# Mutating a minibinder against a DUF190 domain-containing protein

The target is a DUF190 domain-containing protein, possibly a single domain of it.

Target sequence: MRVSLLVFRLPSGTPNAEVGKFVKKLYGQATSSWGGKYTYRRPGLLDGVPHRKLLRGVVIVQRKDLAKVLAFLGEWKALVEVREIRPTVEDLQFLEKEPSAHGGGW

Its binding site is largely strands and adjoining loops, mixing hydrophobic and charged side chains. The binder is a helical miniprotein of 76 residues.

Starting design: SEHERGMRLLMAALFDPDDDGEPMTVAKLKARYELGKKLIRQYFASYGDSEEVRKLKEKYLKELEAEAKEKIAAAQ

The two are predicted to dock like this:
């Protein structure tokens, strides 16, 4: 399995509101319904991609999924560095989980 | 070197505050330092074990340690 490390951030000076929107679109967000009585999770890009989030700007993905993630980061004009790494056993455990693109309540 | 931009971005990500704007605690800073060491070692492991690679790895490990010490001191 070929594994890529992504290190990224939005450009300096990006307003906090835009950073928040980027984070929600990438990682997903909790959303409320029925006046806040119920919460559901709105899926982000990475909910459909096997990955390991190490930090907000540091993510591990399979090489085969790299182009999809880079396209998203490019739309947001993120500064991005990509490197192939040798995954740990723990990294592989995260990458071998099936992603849930439907974003149910879990 | 060709690794410089990636290492700069990694160090920025390791020591940036969370979204809430709260300063990082000493405990969190120490955990970020340990994570950073693991990531730098894992990154350079894919480039072999030459003297040049070992020197670059040690350079960035020293820079990580220095920044972590500075951040921890400022948080106390």
């Amino acid at each position: 399995m070929r594994v890529s490390l992504l290190v990224f951030r939005l450009p300096s000076g990006t307003p906090n509101a835009e950073v928040g929107k980027f984070v929600k679109k990438l990682y997903g967000q909790a959303t409320s319904s029925w006046g806040g009585k119920y919460t559901y999770r709105r899926p982000g890009l990475l909910d459909g991609v096997p990955h390991r989030k190490l930090l907000r700007g540091v993510v591990i993905v399979q090489r085969k999924d790299l182009a999809k993630v880079l396209a998203f980061l490019g739309e947001w004009k993120a500064l991005v560095e990509v490197r192939e790494i040798r995954p740990t056993v723990e990294d592989l455990q995260f990458l071998e989980k099936e992603p849930s693109a439907h974003g149910g309540g879990w | 070197s060709e690794h410089e931009r990636g290492m700069r971005l990694l160090m920025a990500a390791l020591f940036d505050p969370d979204d809430d704007g709260e300063p990082m605690t000493v405990a969190k800073l120490k955990a970020r330092y340990e994570l950073g060491k693991k990531l730098i070692r894992q990154y350079f492991a894919s480039y072999g074990d030459s003297e040049e690679v070992r020197k670059l790895k040690e350079k960035y490990l020293k820079e990580l340690e220095a920044e972590a010490k500075e951040k921890i001191a400022a948080a106390q």

Binder helix 1 sets Leu9 and Leu10 against target Val7 and pairs Arg5 with target Glu81. The following acidic loop reaches target Arg9 and Arg56, while helix 2 covers target Leu54, Leu55 and the stretch from Arg83 to Arg86. All structures and binding effects here are computed and await experimental testing.

## Leu10Asn and Ala45Ile

With Leu10Asn and Ala45Ile, the complex is predicted to be far less stable than the starting one. Binder Leu10 originally rests on target Val7, while Ala45 only grazes target Arg86. The mutant cannot be placed reliably. A polar amide on a hydrophobic patch is a plausible cause, but neither mutation is tested alone. Both are dropped.

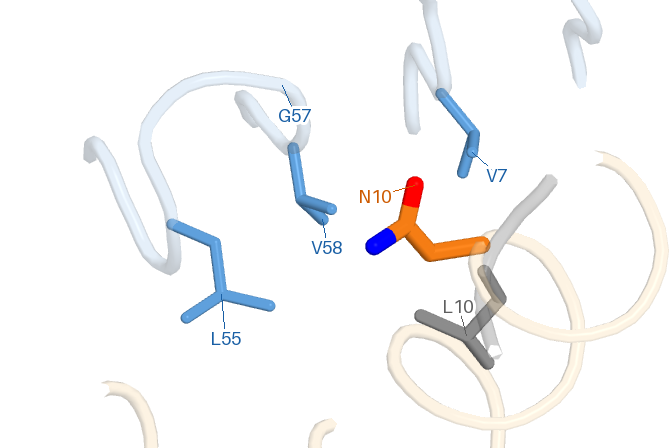
Leu10Asn near target Val7, Leu55 and Val58, with the old side chain gray, the new one orange and target residues blue. Throughout, dashed lines are the polar contacts of just the one model drawn; some don't hold up in repeat predictions, and the text doesn't count them.

## Gln42Asn and Tyr47Gln

For Gln42Asn with Tyr47Gln, predicted binding shows no clear shift. Gln42, on binder helix 2, lies against target Ile85 and hydrogen-bonds to target Asp91 and the Arg86 backbone. The shorter asparagine hardly reaches them, and Gln47 loses the tyrosine's faint contact with target Arg83. New packing of binder Leu35 and Leu39 on target Leu54 and Leu5, respectively, may compensate. The starting design stays.

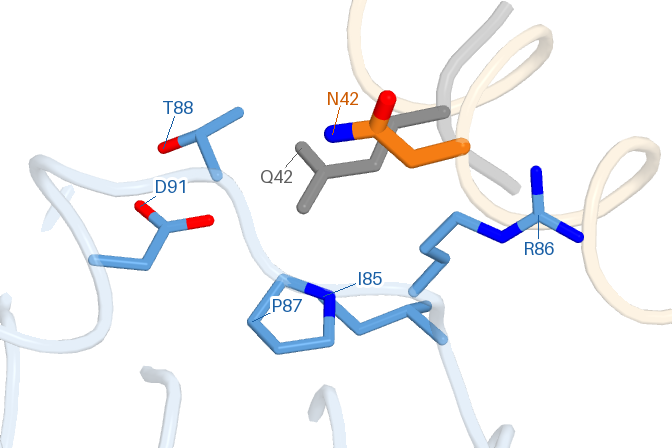
Gln42Asn with target Ile85, Arg86, Thr88 and Asp91.

## Gly21Asp

Predicted affinity following Gly21Asp turns out much higher. Neither residue at this loop position holds a target contact, so the effect appears indirect. Nearby binder Asp18 and Asp19 gain backbone-mediated hydrogen bonds with target Arg56, and binder Leu35 picks up target Leu54, although hydrogen bonds to target Arg83 are lost. Replacing flexible glycine may settle the loop in a useful shape. This mutant becomes the best design so far.

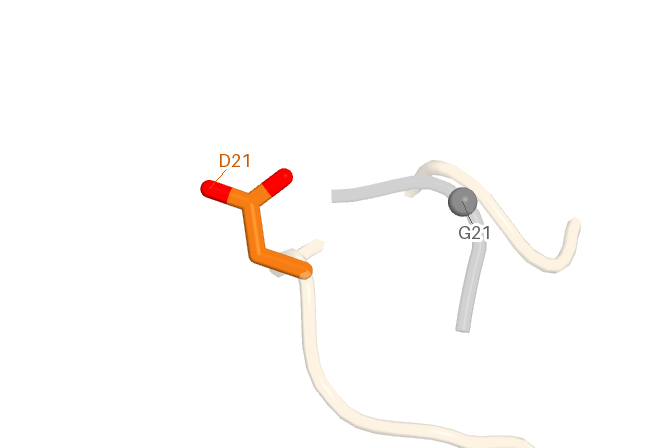
Gly21Asp, with the old binder overlaid on the new pose and no target residue near enough to draw.

## Glu4Tyr

The prediction for Glu4Tyr places it below the best design so far. Neither side chain at this helix 1 position steadily engages the target. Binder Asp19 loses its hydrogen bond to the target Arg56 backbone, but no local contact explains why. Glu4 stays.

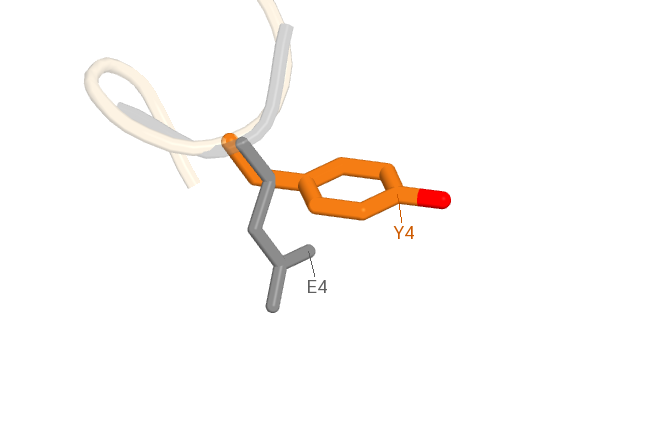
Glu4Tyr, with no target residue within drawing range.

## Ala12Thr

Following Ala12Thr, the binder is expected to bind much more weakly. On helix 1, alanine only brushes target Arg9, whereas threonine presses against it. Binder Asp18 and Asp19 lose their hydrogen bonds to target Arg56, and bonding around target Arg83 rearranges. The branched side chain, also less suited to a helix, may shift the binder at the loop's expense. Ala12 stays.

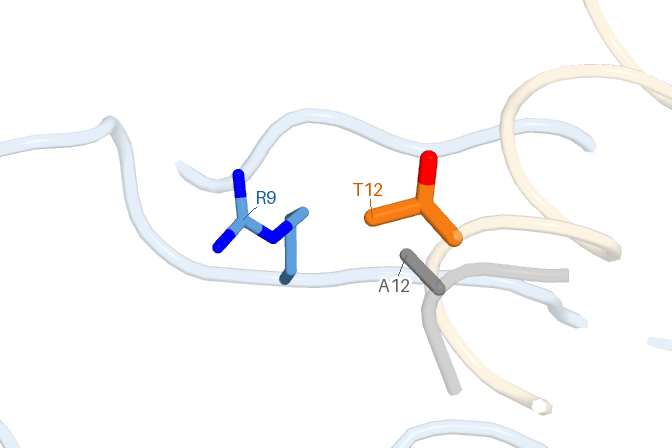
Ala12Thr beside target Arg9.

## Leu35Met

The binder with Leu35Met is a predicted hit comparable to the best design so far. On helix 2, leucine spans target Leu54 and Leu55, while methionine keeps only Leu55. The bond from binder Asp19 to the target Arg56 backbone also goes. Another hydrophobic side chain of similar size seems tolerable here, but it is not carried forward.

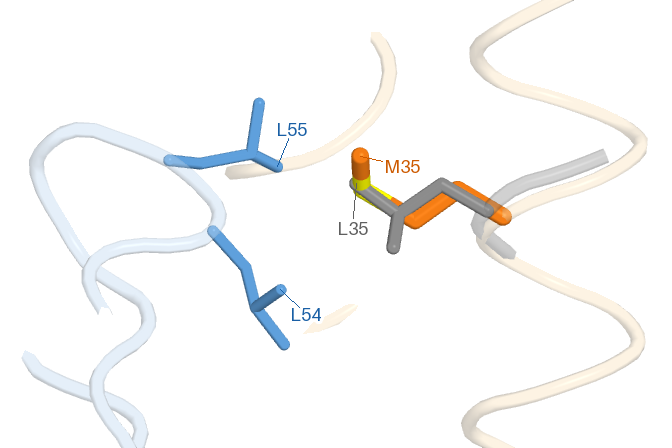
Leu35Met with target Leu54 and Leu55.

## Arg5Gln

If the binder acquires Arg5Gln, the modelled complex is far less stable. Arg5, on helix 1, lies along target Glu81 and forms a salt bridge with it. Shorter, neutral glutamine merely skims target Val80 and Glu81, and the loop's hydrogen bonds to target Arg56 disappear too. The charge pair probably helps position the binder. Arg5 stays.

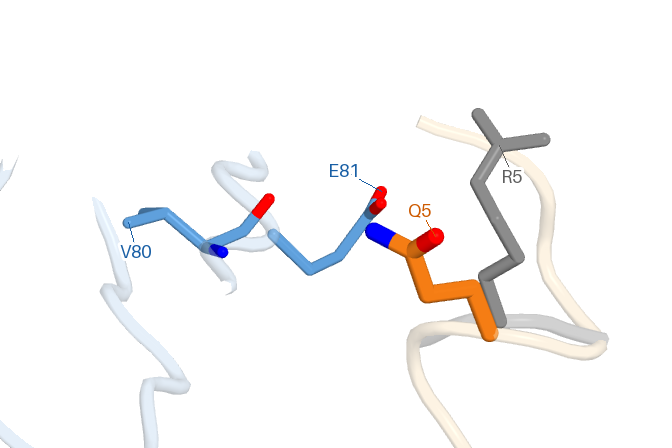
Arg5Gln with target Val80 and Glu81.

## Leu9Val and Ala13Gly

For Leu9Val with Ala13Gly, predicted binding moves sharply downward. Binder Leu9 nestles among target Val7, Arg9, Leu79 and Glu81, and binder Ala13 lightly meets target Leu55 and Val58. No trustworthy bound arrangement emerges for the mutant. Valine has less reach, and both replacements favor helices less, so either could undermine helix 1. Neither is kept.

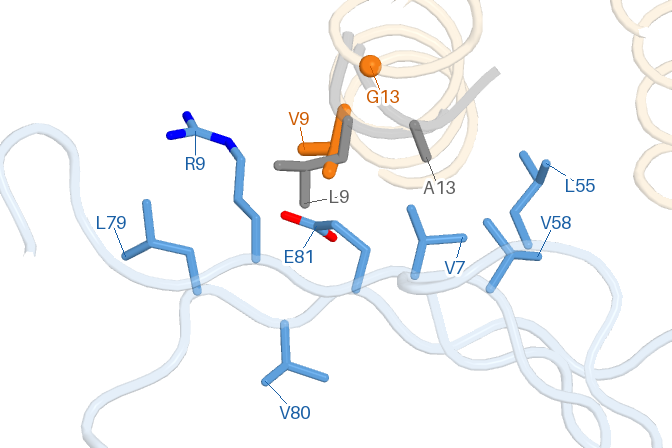
Leu9Val and Ala13Gly with target Val7, Arg9, Leu55, Val58, Leu79 and Glu81.

## Arg32Lys

Computed affinity following Arg32Lys turns out much lower. Arg32, on binder helix 2, leans on target Leu55, which lysine scarcely reaches. Binder Leu39 also leaves target Leu54, and the loop's hydrogen bonds to target Arg56 break. Since the charge is unchanged, arginine's length and flat guanidinium group are probably what matter. Arg32 stays.

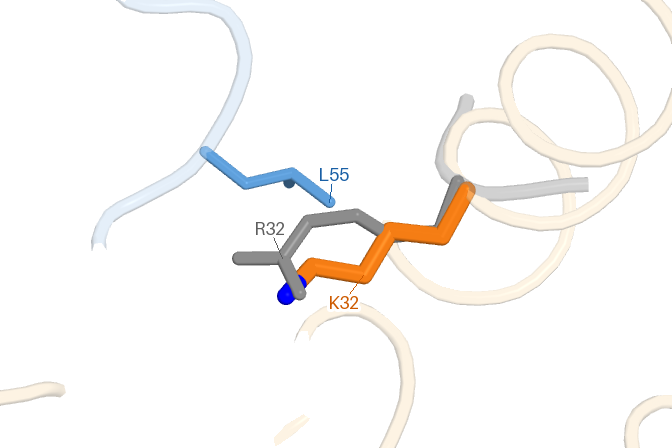
Arg32Lys beside target Leu55.

## Leu9Met and Glu67Gln

The prediction for Leu9Met with Glu67Gln places it above the best design so far. Methionine keeps target Val7 and Leu79 and trades Arg9 and Glu81 for Phe8, while binder Leu10 gains target Val58. The flexible, unbranched chain may fit these strands better. Position 67, on binder helix 3, has no lasting target contact before or after, though a contribution cannot be excluded. Both mutations are carried forward with Gly21Asp.

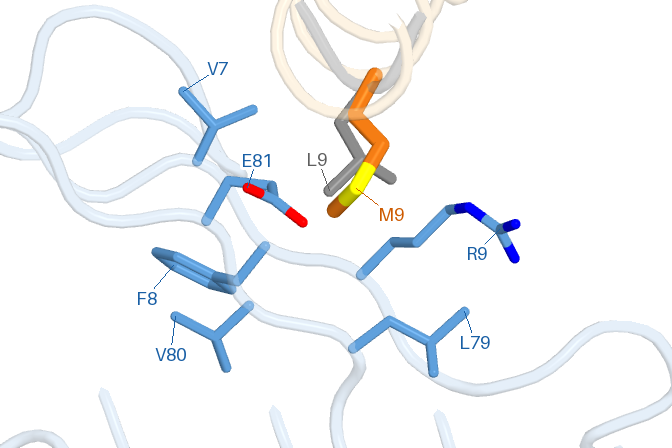
Leu9Met among target Val7, Phe8, Arg9, Leu79 and Glu81.

## Met9Tyr

Following Met9Tyr, the binder is predicted to bind far more weakly. Methionine fits against target Val7, Phe8 and Leu79, but the tyrosine mutant's placement is too uncertain to assign contacts. A rigid ring with a polar tip may be too bulky for this spot. Met9 stays.

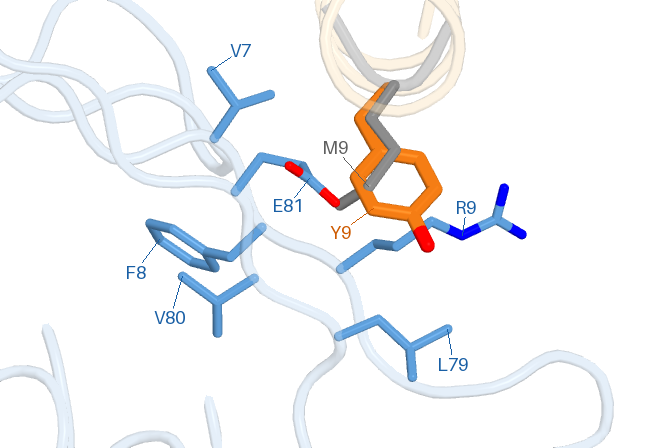
Met9Tyr with target Val7, Phe8, Arg9 and Leu79.

## Gly6Ala and Met9Leu

The binder with Gly6Ala and Met9Leu is a weaker predicted hit than the best design so far. Ala6, like glycine, makes only glancing contact from helix 1. Leucine regains target Arg9 and Glu81 but gives up Phe8 and Leu79, and binder Leu10 leaves target Val58. This fits a preference for methionine, although alanine's share is unknown. Both mutations are dropped.

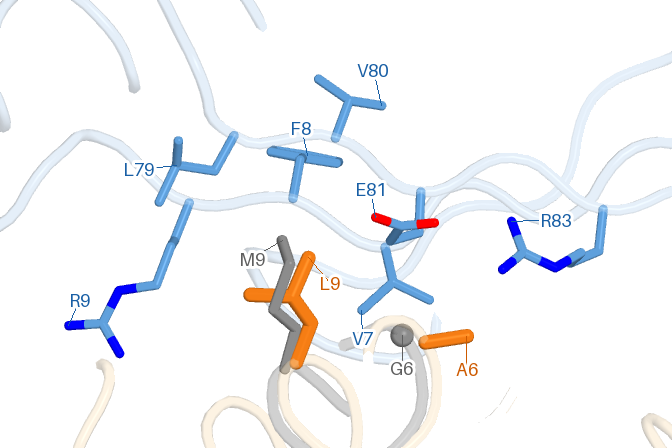
Met9Leu and Gly6Ala with target Val7, Phe8, Arg9, Leu79, Glu81 and Arg83.

## Arg5Phe and Tyr47Gln

Assuming the binder acquires Arg5Phe and Tyr47Gln, the complex is expected to be far less stable. Phenylalanine still lies against target Glu81 but cannot form the salt bridge, and Gln47 loses a light touch on target Arg83. Binder Leu10 and Leu14 also lose hydrophobic contacts. Tyr47Gln appears earlier in a neutral pair, so suspicion falls on the missing charge, without proof. Neither is kept.

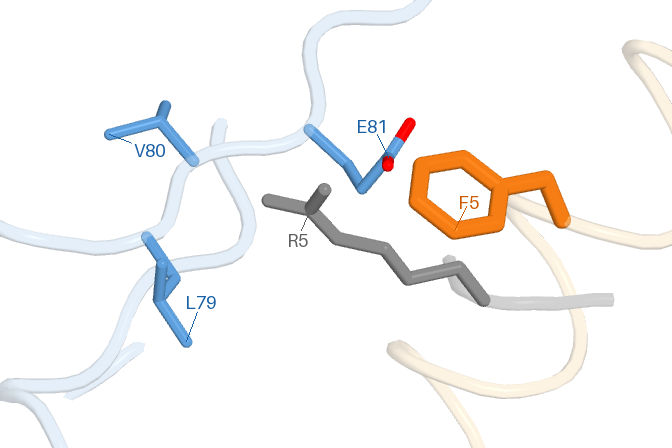
Arg5Phe with target Leu79, Val80 and Glu81.

## Ser46Arg

For Ser46Arg, the direction of predicted binding is downward. Serine, on binder helix 2, hydrogen-bonds to the target Glu84 backbone. Arginine instead forms a salt bridge with that residue and contacts target Ile85. Meanwhile, binder Lys38 loses its salt bridge with target Asp91, and binder Tyr43 its hydrogen bond to target Arg83. Accommodating the long side chain may cost more than the new pair returns. Ser46 stays.

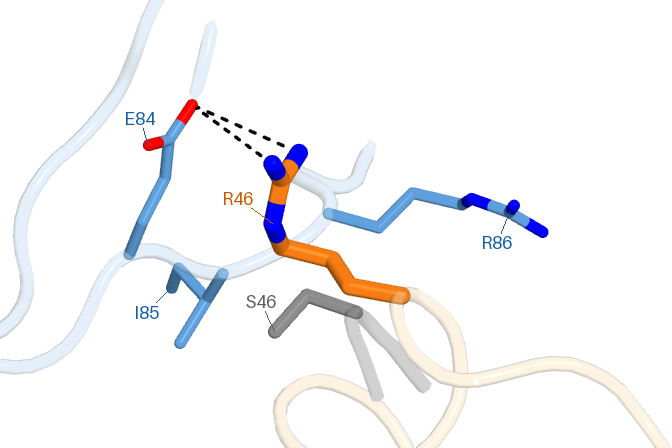
Ser46Arg with target Glu84, Ile85 and Arg86.

## Arg5Ala and Arg32Lys

Predicted affinity following Arg5Ala and Arg32Lys turns out far lower, and the complex cannot be modelled with confidence. Alanine cannot supply the salt bridge to target Glu81, and Arg32Lys alone already loosens contact with target Leu55. The pair probably weakens the hold of both helices at once. Both arginines stay.

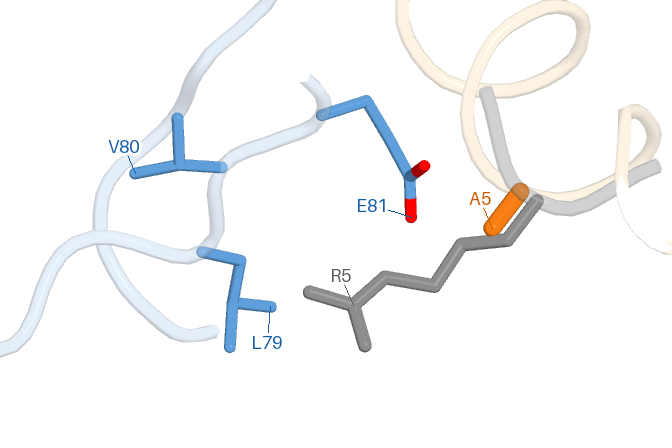
Arg5Ala with target Leu79, Val80 and Glu81.

## Gly6Phe

The prediction for Gly6Phe places it above the best design so far. Glycine only just meets target Val7 and Glu81, whereas phenylalanine extends from helix 1 onto target Leu5, Val7 and Arg83. Binder Met9 also adds target Arg9 and Glu81. The ring seems to fill vacant space, outweighing lost contacts from binder Leu10 and Asp19 and the approach of binder Arg5 to the similarly charged target Arg83. The mutation is kept.

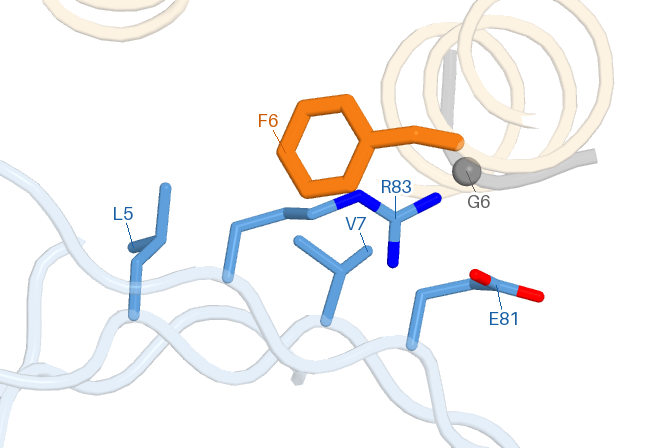
Gly6Phe with target Leu5, Val7, Glu81 and Arg83.

## The design with Gly6Phe, Leu9Met, Gly21Asp and Glu67Gln

The best design overall carries these four mutations. It is predicted to bind far better than the starting design, with a confidently modelled interface.

Final sequence: SEHERFMRMLMAALFDPDDDDEPMTVAKLKARYELGKKLIRQYFASYGDSEEVRKLKEKYLKELEAQAKEKIAAAQ

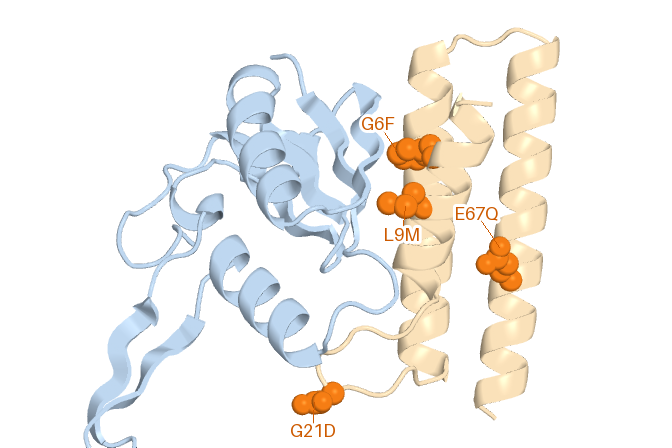
The final complex, with the target pale blue, the binder pale orange and side chains that differ from the start as orange spheres.

## What this target wants from a binder

On binder helix 1, the predictions favor hydrophobic cover around target Val7, with phenylalanine at position 6 and probably flexible methionine at 9, beside an arginine at 5 that pairs with target Glu81. Target Leu54 and Leu55 form a second patch, covered by binder Leu14, Arg32, Leu39 and either leucine or methionine at 35. Farther along helix 2, Tyr43 meets target Arg83, while polar Gln42 and Ser46 bond to the target backbone, although Gln42 appears replaceable. In the binder loop, aspartate is favored over glycine at 21 despite making no steady contact.

The predictions argue against removing the binder's charge at position 5, and against tyrosine at 4 or 9, threonine at 12, lysine at 32 and arginine at 46. Valine at 9 and asparagine at 10 are also suspect, though each is tested only in a pair. An added contact or a conserved charge is not enough if the rest of the modelled interface loosens.